Side-chain swaps in a nanobody against the antiterminator Rof

The target is the transcriptional antiterminator Rof from a gammaproteobacterium, possibly one domain of it: MTDYVPIDCDQHSVLELLAMRRVPVTLEGVDEQGEACRLQGVVCDVVTRDGGEYLVLACADRRISTRLDRISVLLGGHDDVLWRQKNGNHD

The starting binder is a nanobody (VHH): EVQLAESGGGLVEPGGSLRLSCAASGRISDLLSMGWGRQAPGKQRELVATIFNDGETKYVDSVKGRFTISRDNAKNTVYLQMNSLKPEDTAVYYCNALAVLPDGLLDRSWGQGTQVTVSS

The site lies mostly on Rof's strands, where charged residues such as Asp31, Arg38, Arg49 and Arg62 accompany nonpolar ones such as Cys37 and Ile64. All three nanobody CDR loops reach it. Numbering is sequential along each chain and follows no antibody scheme. Every structure and every effect on binding here is computed, not measured. Each step makes one swap in the template, the best design so far.

1. We begin with asparagine in place of the binder's Asp54, a CDR2 residue that forms a salt bridge with Rof's Arg38, hydrogen-bonds to Gln40 and packs against both. If this swap is introduced, predicted binding weakens, so the template stands. No reliable binding arrangement emerges. Asparagine keeps aspartate's shape but lacks its charge, which suggests that the attraction to Arg38 matters.

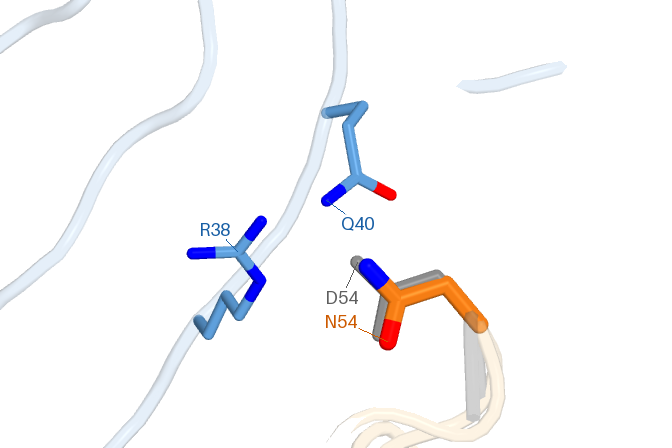
An overlay shows asparagine in place of Asp54 by Rof's Arg38 and Gln40, with the old side chain gray, the new one orange and target residues blue. Throughout, dashed lines are the polar contacts of just the one model drawn; only those that persist from model to model count as bonds in the text.

2. Next is threonine in place of the same Asp54, the partner of Rof's Arg38 and Gln40. Basically, the swap pushes predicted binding downward, and we keep aspartate. The placement of the binder is again uncertain. Threonine can hydrogen-bond, but it too is neutral, so polarity alone seems insufficient.

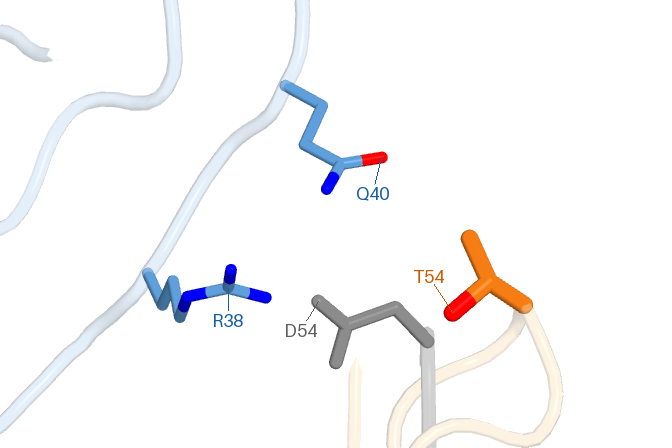
Threonine in place of Asp54 is shown with Rof's Arg38 and Gln40.

3. Consider arginine in place of the binder's Lys58, a CDR2 residue with no lasting contact with Rof. With this swap, the binder ends up binding better in the model, and the variant becomes the template. Arg58 forms a salt bridge with Rof's Glu28, though it also lies near the like charge of Arg38. Its longer reach and broad charged tip probably secure a pairing that outweighs the repulsion.

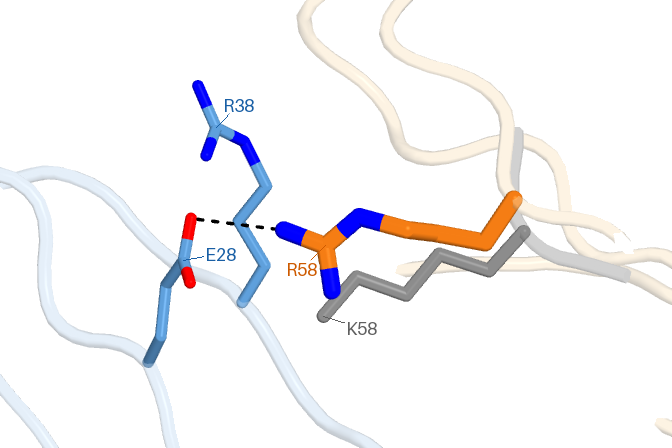
Arginine in place of Lys58 is shown with Rof's Glu28 and Arg38.

4. In CDR3, threonine goes in place of Leu105, which rests against Rof's Arg49 and Tyr54. If the binder takes this swap, binding is expected to weaken, so leucine stays. Thr105 makes no sustained contact, and the binder's Asp103 loses its salt bridge and backbone hydrogen bond to Arg49. Threonine is probably too short to cover this surface and support the neighboring loop.

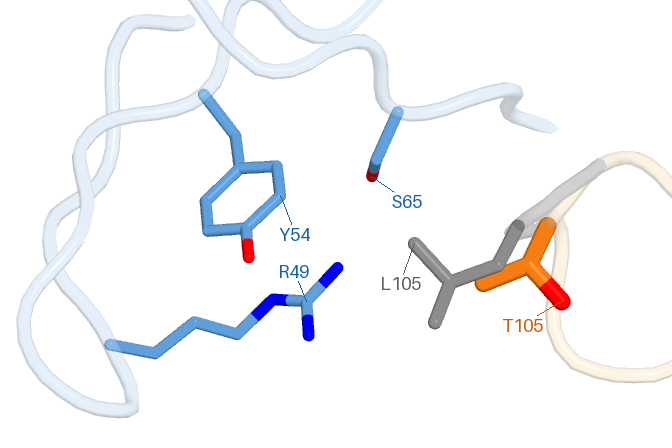
Threonine in place of Leu105 is shown with Rof's Arg49, Tyr54 and Ser65.

5. We return to asparagine in place of the binder's Asp54, now with Arg58 present. Aspartate still pairs with Rof's Arg38, and it packs against and hydrogen-bonds to Gln40. Basically, the swap pushes predicted binding far downward and is dropped. The model finds no dependable pose. The new bridge to Glu28 apparently cannot stand in for the one to Arg38.

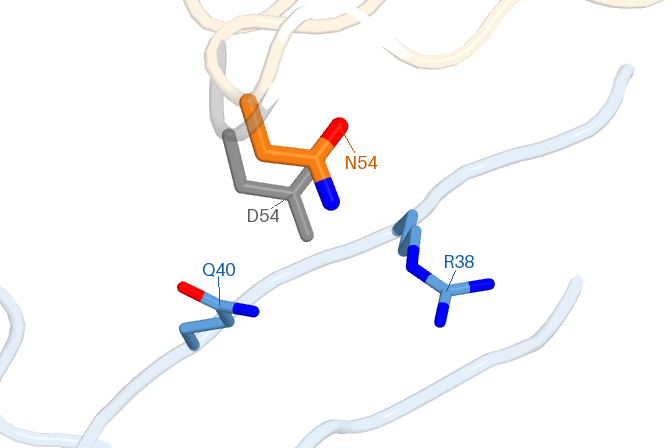
An overlay shows asparagine in place of Asp54 by Rof's Arg38 and Gln40.

6. In CDR1, valine goes in place of Leu32, which in the current template packs against Rof's Leu39. As for this swap, the binder ends up with better predicted binding, and Val32 joins the template. Valine touches the same Leu39, so the contacts do not explain the gain.

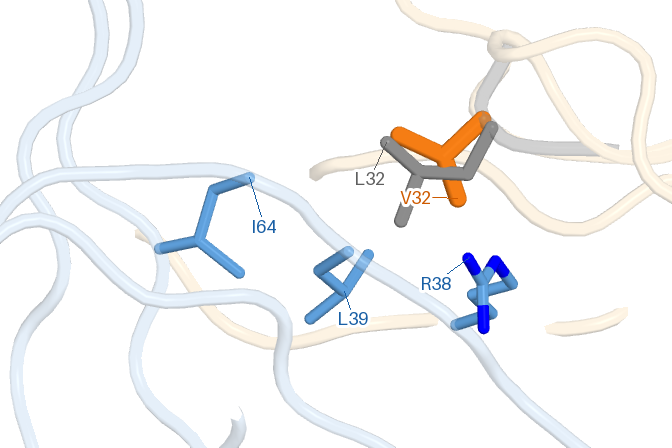
Valine in place of Leu32 is shown with Rof's Arg38, Leu39 and Ile64.

7. Now take tyrosine in place of the binder's Phe52, whose CDR2 ring lies against Rof's Ala36, Cys37 and Arg38. If tyrosine is introduced, binding is predicted to improve, and we carry it forward. Tyr52 packs only on Arg38. Elsewhere, the binder's Leu106 gains contact with Rof's Leu39, while Asp54 stops packing on Gln40. The benefit may come from a small resettling of the interface, since no hydrogen bond from the added hydroxyl to Rof appears.

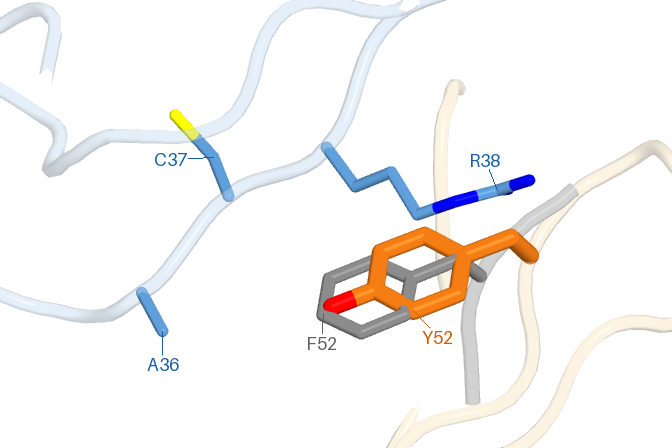
Tyrosine in place of Phe52 is shown with Rof's Ala36, Cys37 and Arg38.

8. Next comes lysine in place of Leu98, a CDR3 residue that only grazes Rof's Asp31 and Cys37. Basically, lysine pushes computed binding sharply downward, and the template is unchanged. Lys98 forms a salt bridge with Asp31 and hydrogen-bonds to the backbone of Ala36, and CDR2 gains some packing. However, the binder's Arg108 loses its own bridge to Asp31, while Asp103 loses its bridge to Rof's Arg49 and Leu105 its packing there. Lysine seems to compete for a partner already taken, unsettling CDR3.

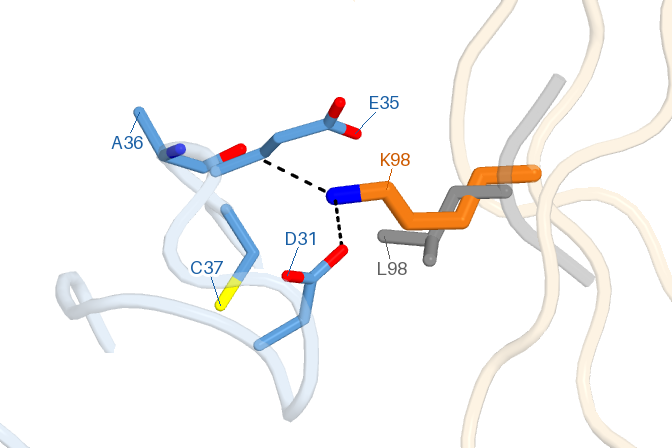
Lysine in place of Leu98 is shown with Rof's Asp31, Glu35, Ala36 and Cys37.

9. Consider asparagine in place of Asp30 in CDR1, which packs against Rof's Arg62 and forms a salt bridge with it. Here the binder ends up binding about as well as before in the model, so the template keeps aspartate. Asn30 hydrogen-bonds to Arg62, which appears to be enough. Salt bridges can differ in worth: the same substitution is costly at position 54.

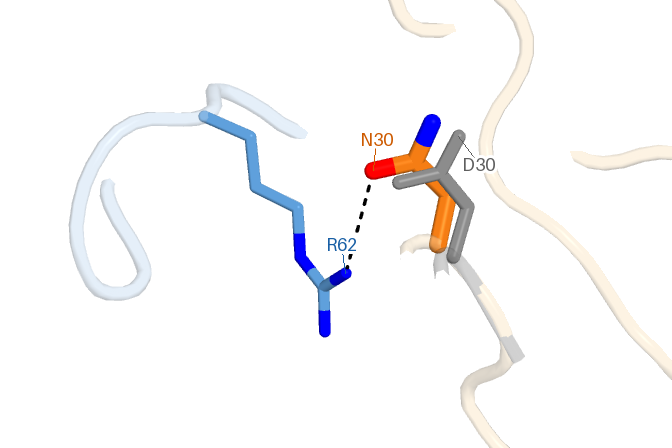
Asparagine in place of Asp30 is shown with Rof's Arg62.

10. We put arginine in place of Leu106, a CDR3 residue packed against Rof's Leu39 and Ile64. If this swap is made, predicted binding weakens greatly, so leucine remains. Arg106 forms a salt bridge with Rof's Glu32, hydrogen-bonds to the backbone of Val30, and touches Asp31, Glu32, Ile64 and Thr66. CDR2 gains some packing, but position 106 leaves Leu39, and the binder's Leu105 comes off Arg49. The added polar contacts probably cannot repay the loss of a close hydrophobic fit.

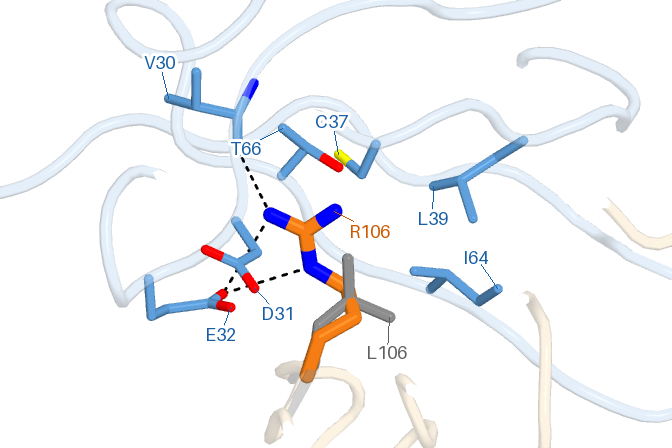
Arginine in place of Leu106 is shown with Rof residues including Val30, Glu32, Leu39 and Ile64.

11. At the same position, valine goes in place of Leu106, against Rof's Leu39 and Ile64. Basically, the swap pushes expected binding steeply downward and is set aside. No trustworthy pose is obtained. Valine is nonpolar but shorter and branched nearer the backbone, so, taken with arginine, it suggests that this patch needs leucine's shape as well as its hydrophobicity.

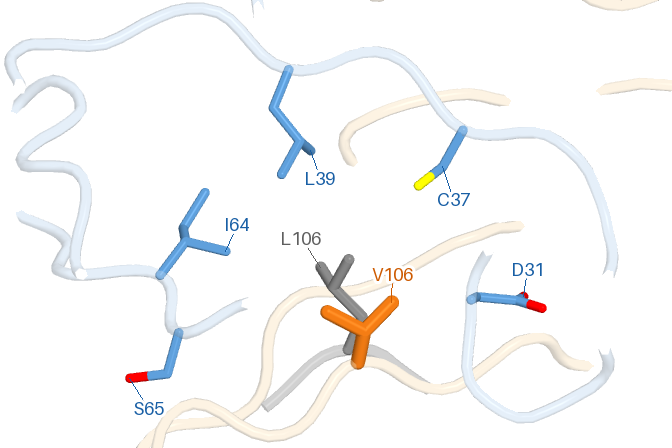
An overlay shows valine in place of Leu106 by Rof residues including Leu39 and Ile64.

12. Now take lysine in place of Arg108 in CDR3. The arginine forms a salt bridge with Rof's Asp31, packs on Glu35 and hydrogen-bonds to the backbone of Ala36, while its own backbone bonds to Gln33. As for lysine, the binder ends up with far worse predicted binding, and arginine stays. The model cannot place the variant with confidence. Charge alone seems inadequate, probably because arginine's flat guanidinium group can serve several partners at once.

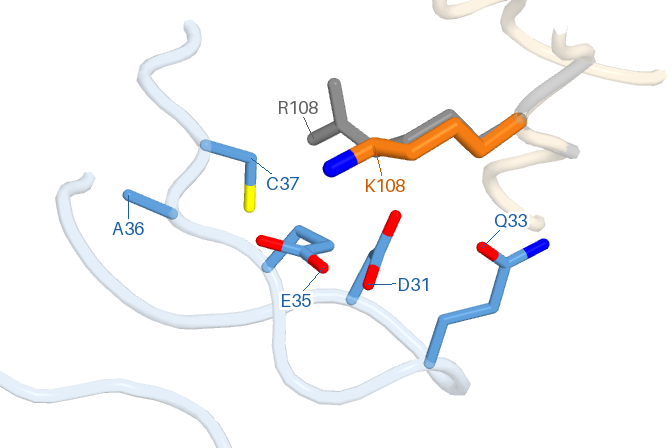
An overlay shows lysine in place of Arg108 by Rof's Asp31, Gln33, Glu35, Ala36 and Cys37.

13. Next is tyrosine in place of the binder's Leu105, which lies on Rof's Arg49 and Tyr54. If tyrosine is introduced, computed binding stays about the same, and the template is retained. Tyr105 keeps that packing, extends it to Ser65, and hydrogen-bonds to Arg49 and Asp50. CDR2 also gains some packing, but the binder's Asp103 loses its salt bridge to Arg49. The gains and the loss plausibly cancel.

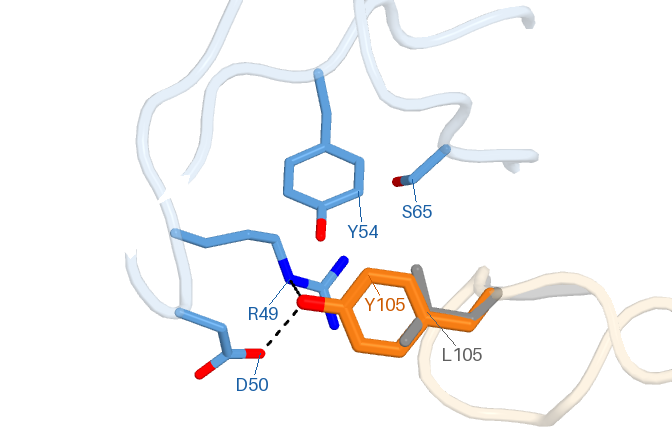
Tyrosine in place of Leu105 is shown with Rof's Arg49, Asp50, Tyr54 and Ser65.

14. We revisit threonine in place of Leu105, the binder's contact with Rof's Arg49 and Tyr54, now with Val32 and Tyr52 present. Basically, it pushes predicted binding downward and is not kept. Thr105 merely brushes Ser65, and although CDR2 gains some packing, the binder's Asp103 again loses its salt bridge and backbone hydrogen bond to Arg49. Since both leucine and tyrosine serve, the likely requirement is enough bulk to cover the patch.

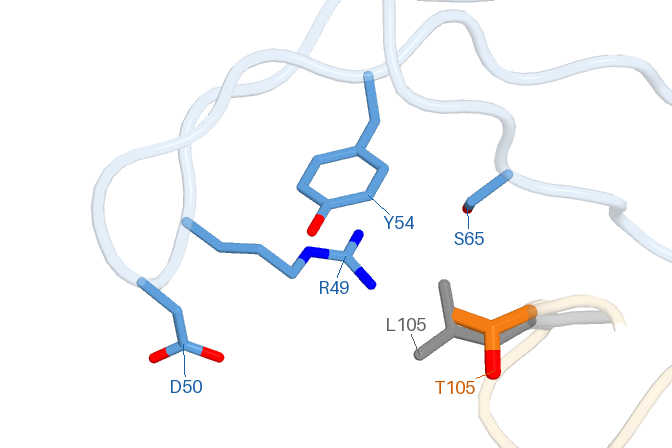
Threonine in place of Leu105 is shown with Rof's Arg49, Asp50, Tyr54 and Ser65.

15. In CDR1, glycine goes in place of Ser29, which makes only glancing contact with Rof's Arg62. With this swap, the binder ends up with about the same predicted binding, so serine stays. Gly29 touches Arg62 just as lightly, suggesting that the serine side chain contributes little.

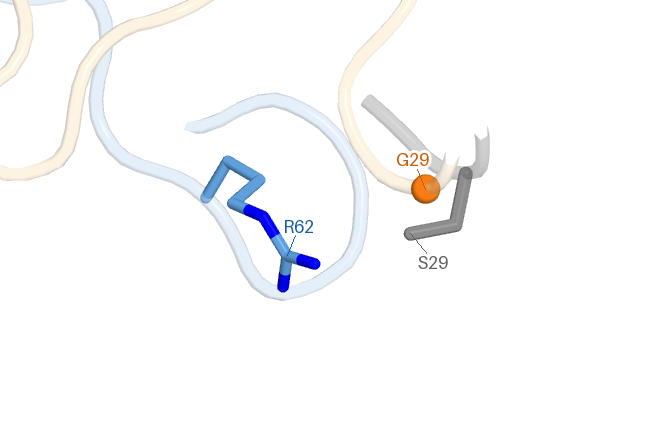
Glycine in place of Ser29 is shown with Rof's Arg62.

16. Consider leucine in place of the binder's Arg108, which engages Rof's Asp31, Gln33, Glu35 and Ala36. If leucine is introduced, binding is predicted to weaken severely, and the swap is discarded. The binder adopts a different pose, with Leu108 against Rof's Ser13, Val14 and Leu17. Leucine offers neither charge nor side-chain hydrogen bonds, so this result and the lysine one suggest that arginine's network anchors the original pose.

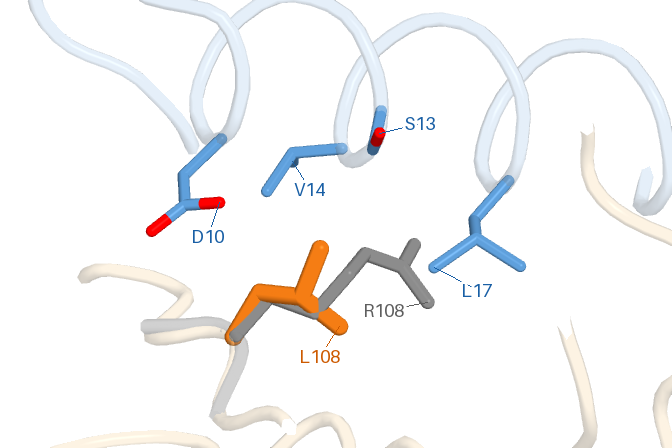
An overlay shows leucine in place of Arg108 by Rof's Asp10, Ser13, Val14 and Leu17.

The best design overall carries Val32, Tyr52 and Arg58. It has a confidently modelled interface and is predicted to bind far better than the starting nanobody.

Its sequence is: EVQLAESGGGLVEPGGSLRLSCAASGRISDLVSMGWGRQAPGKQRELVATIYNDGETRYVDSVKGRFTISRDNAKNTVYLQMNSLKPEDTAVYYCNALAVLPDGLLDRSWGQGTQVTVSS

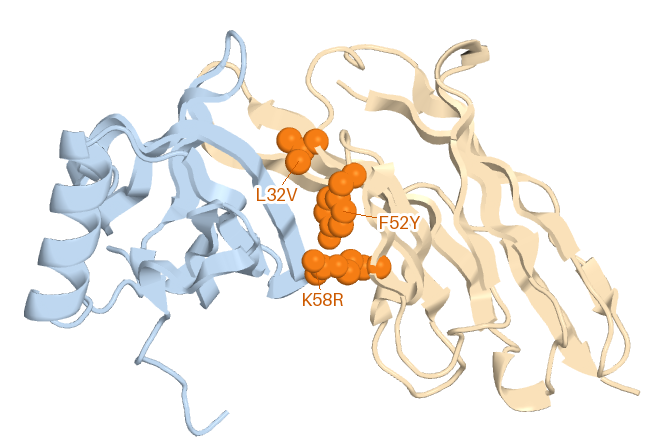
The final complex shows Rof in pale blue and the binder in pale orange, with side chains that differ from the start as orange spheres.

For this surface of Rof, the predictions favor an interface carried by binder positions 54, 105, 106 and 108. They call for aspartate at 54 facing Rof's Arg38, a bulky leucine or tyrosine at 105 over Arg49 and Tyr54, leucine at 106 against Leu39 and Ile64, and arginine at 108 engaging Asp31 and the Ala36 backbone. Around this core, they prefer arginine at 58 to reach Rof's Glu28, tyrosine at 52 against Arg38, and valine at 32 against Leu39. Binder positions 29 and 30, near Rof's Arg62, tolerate the modest swaps tried.

The predictions argue against neutralizing the binder's Asp54, shortening Leu105 or Leu106, or replacing Arg108, even with lysine. They also disfavor a positive charge at 98 or 106, where new salt bridges come at the expense of established contacts.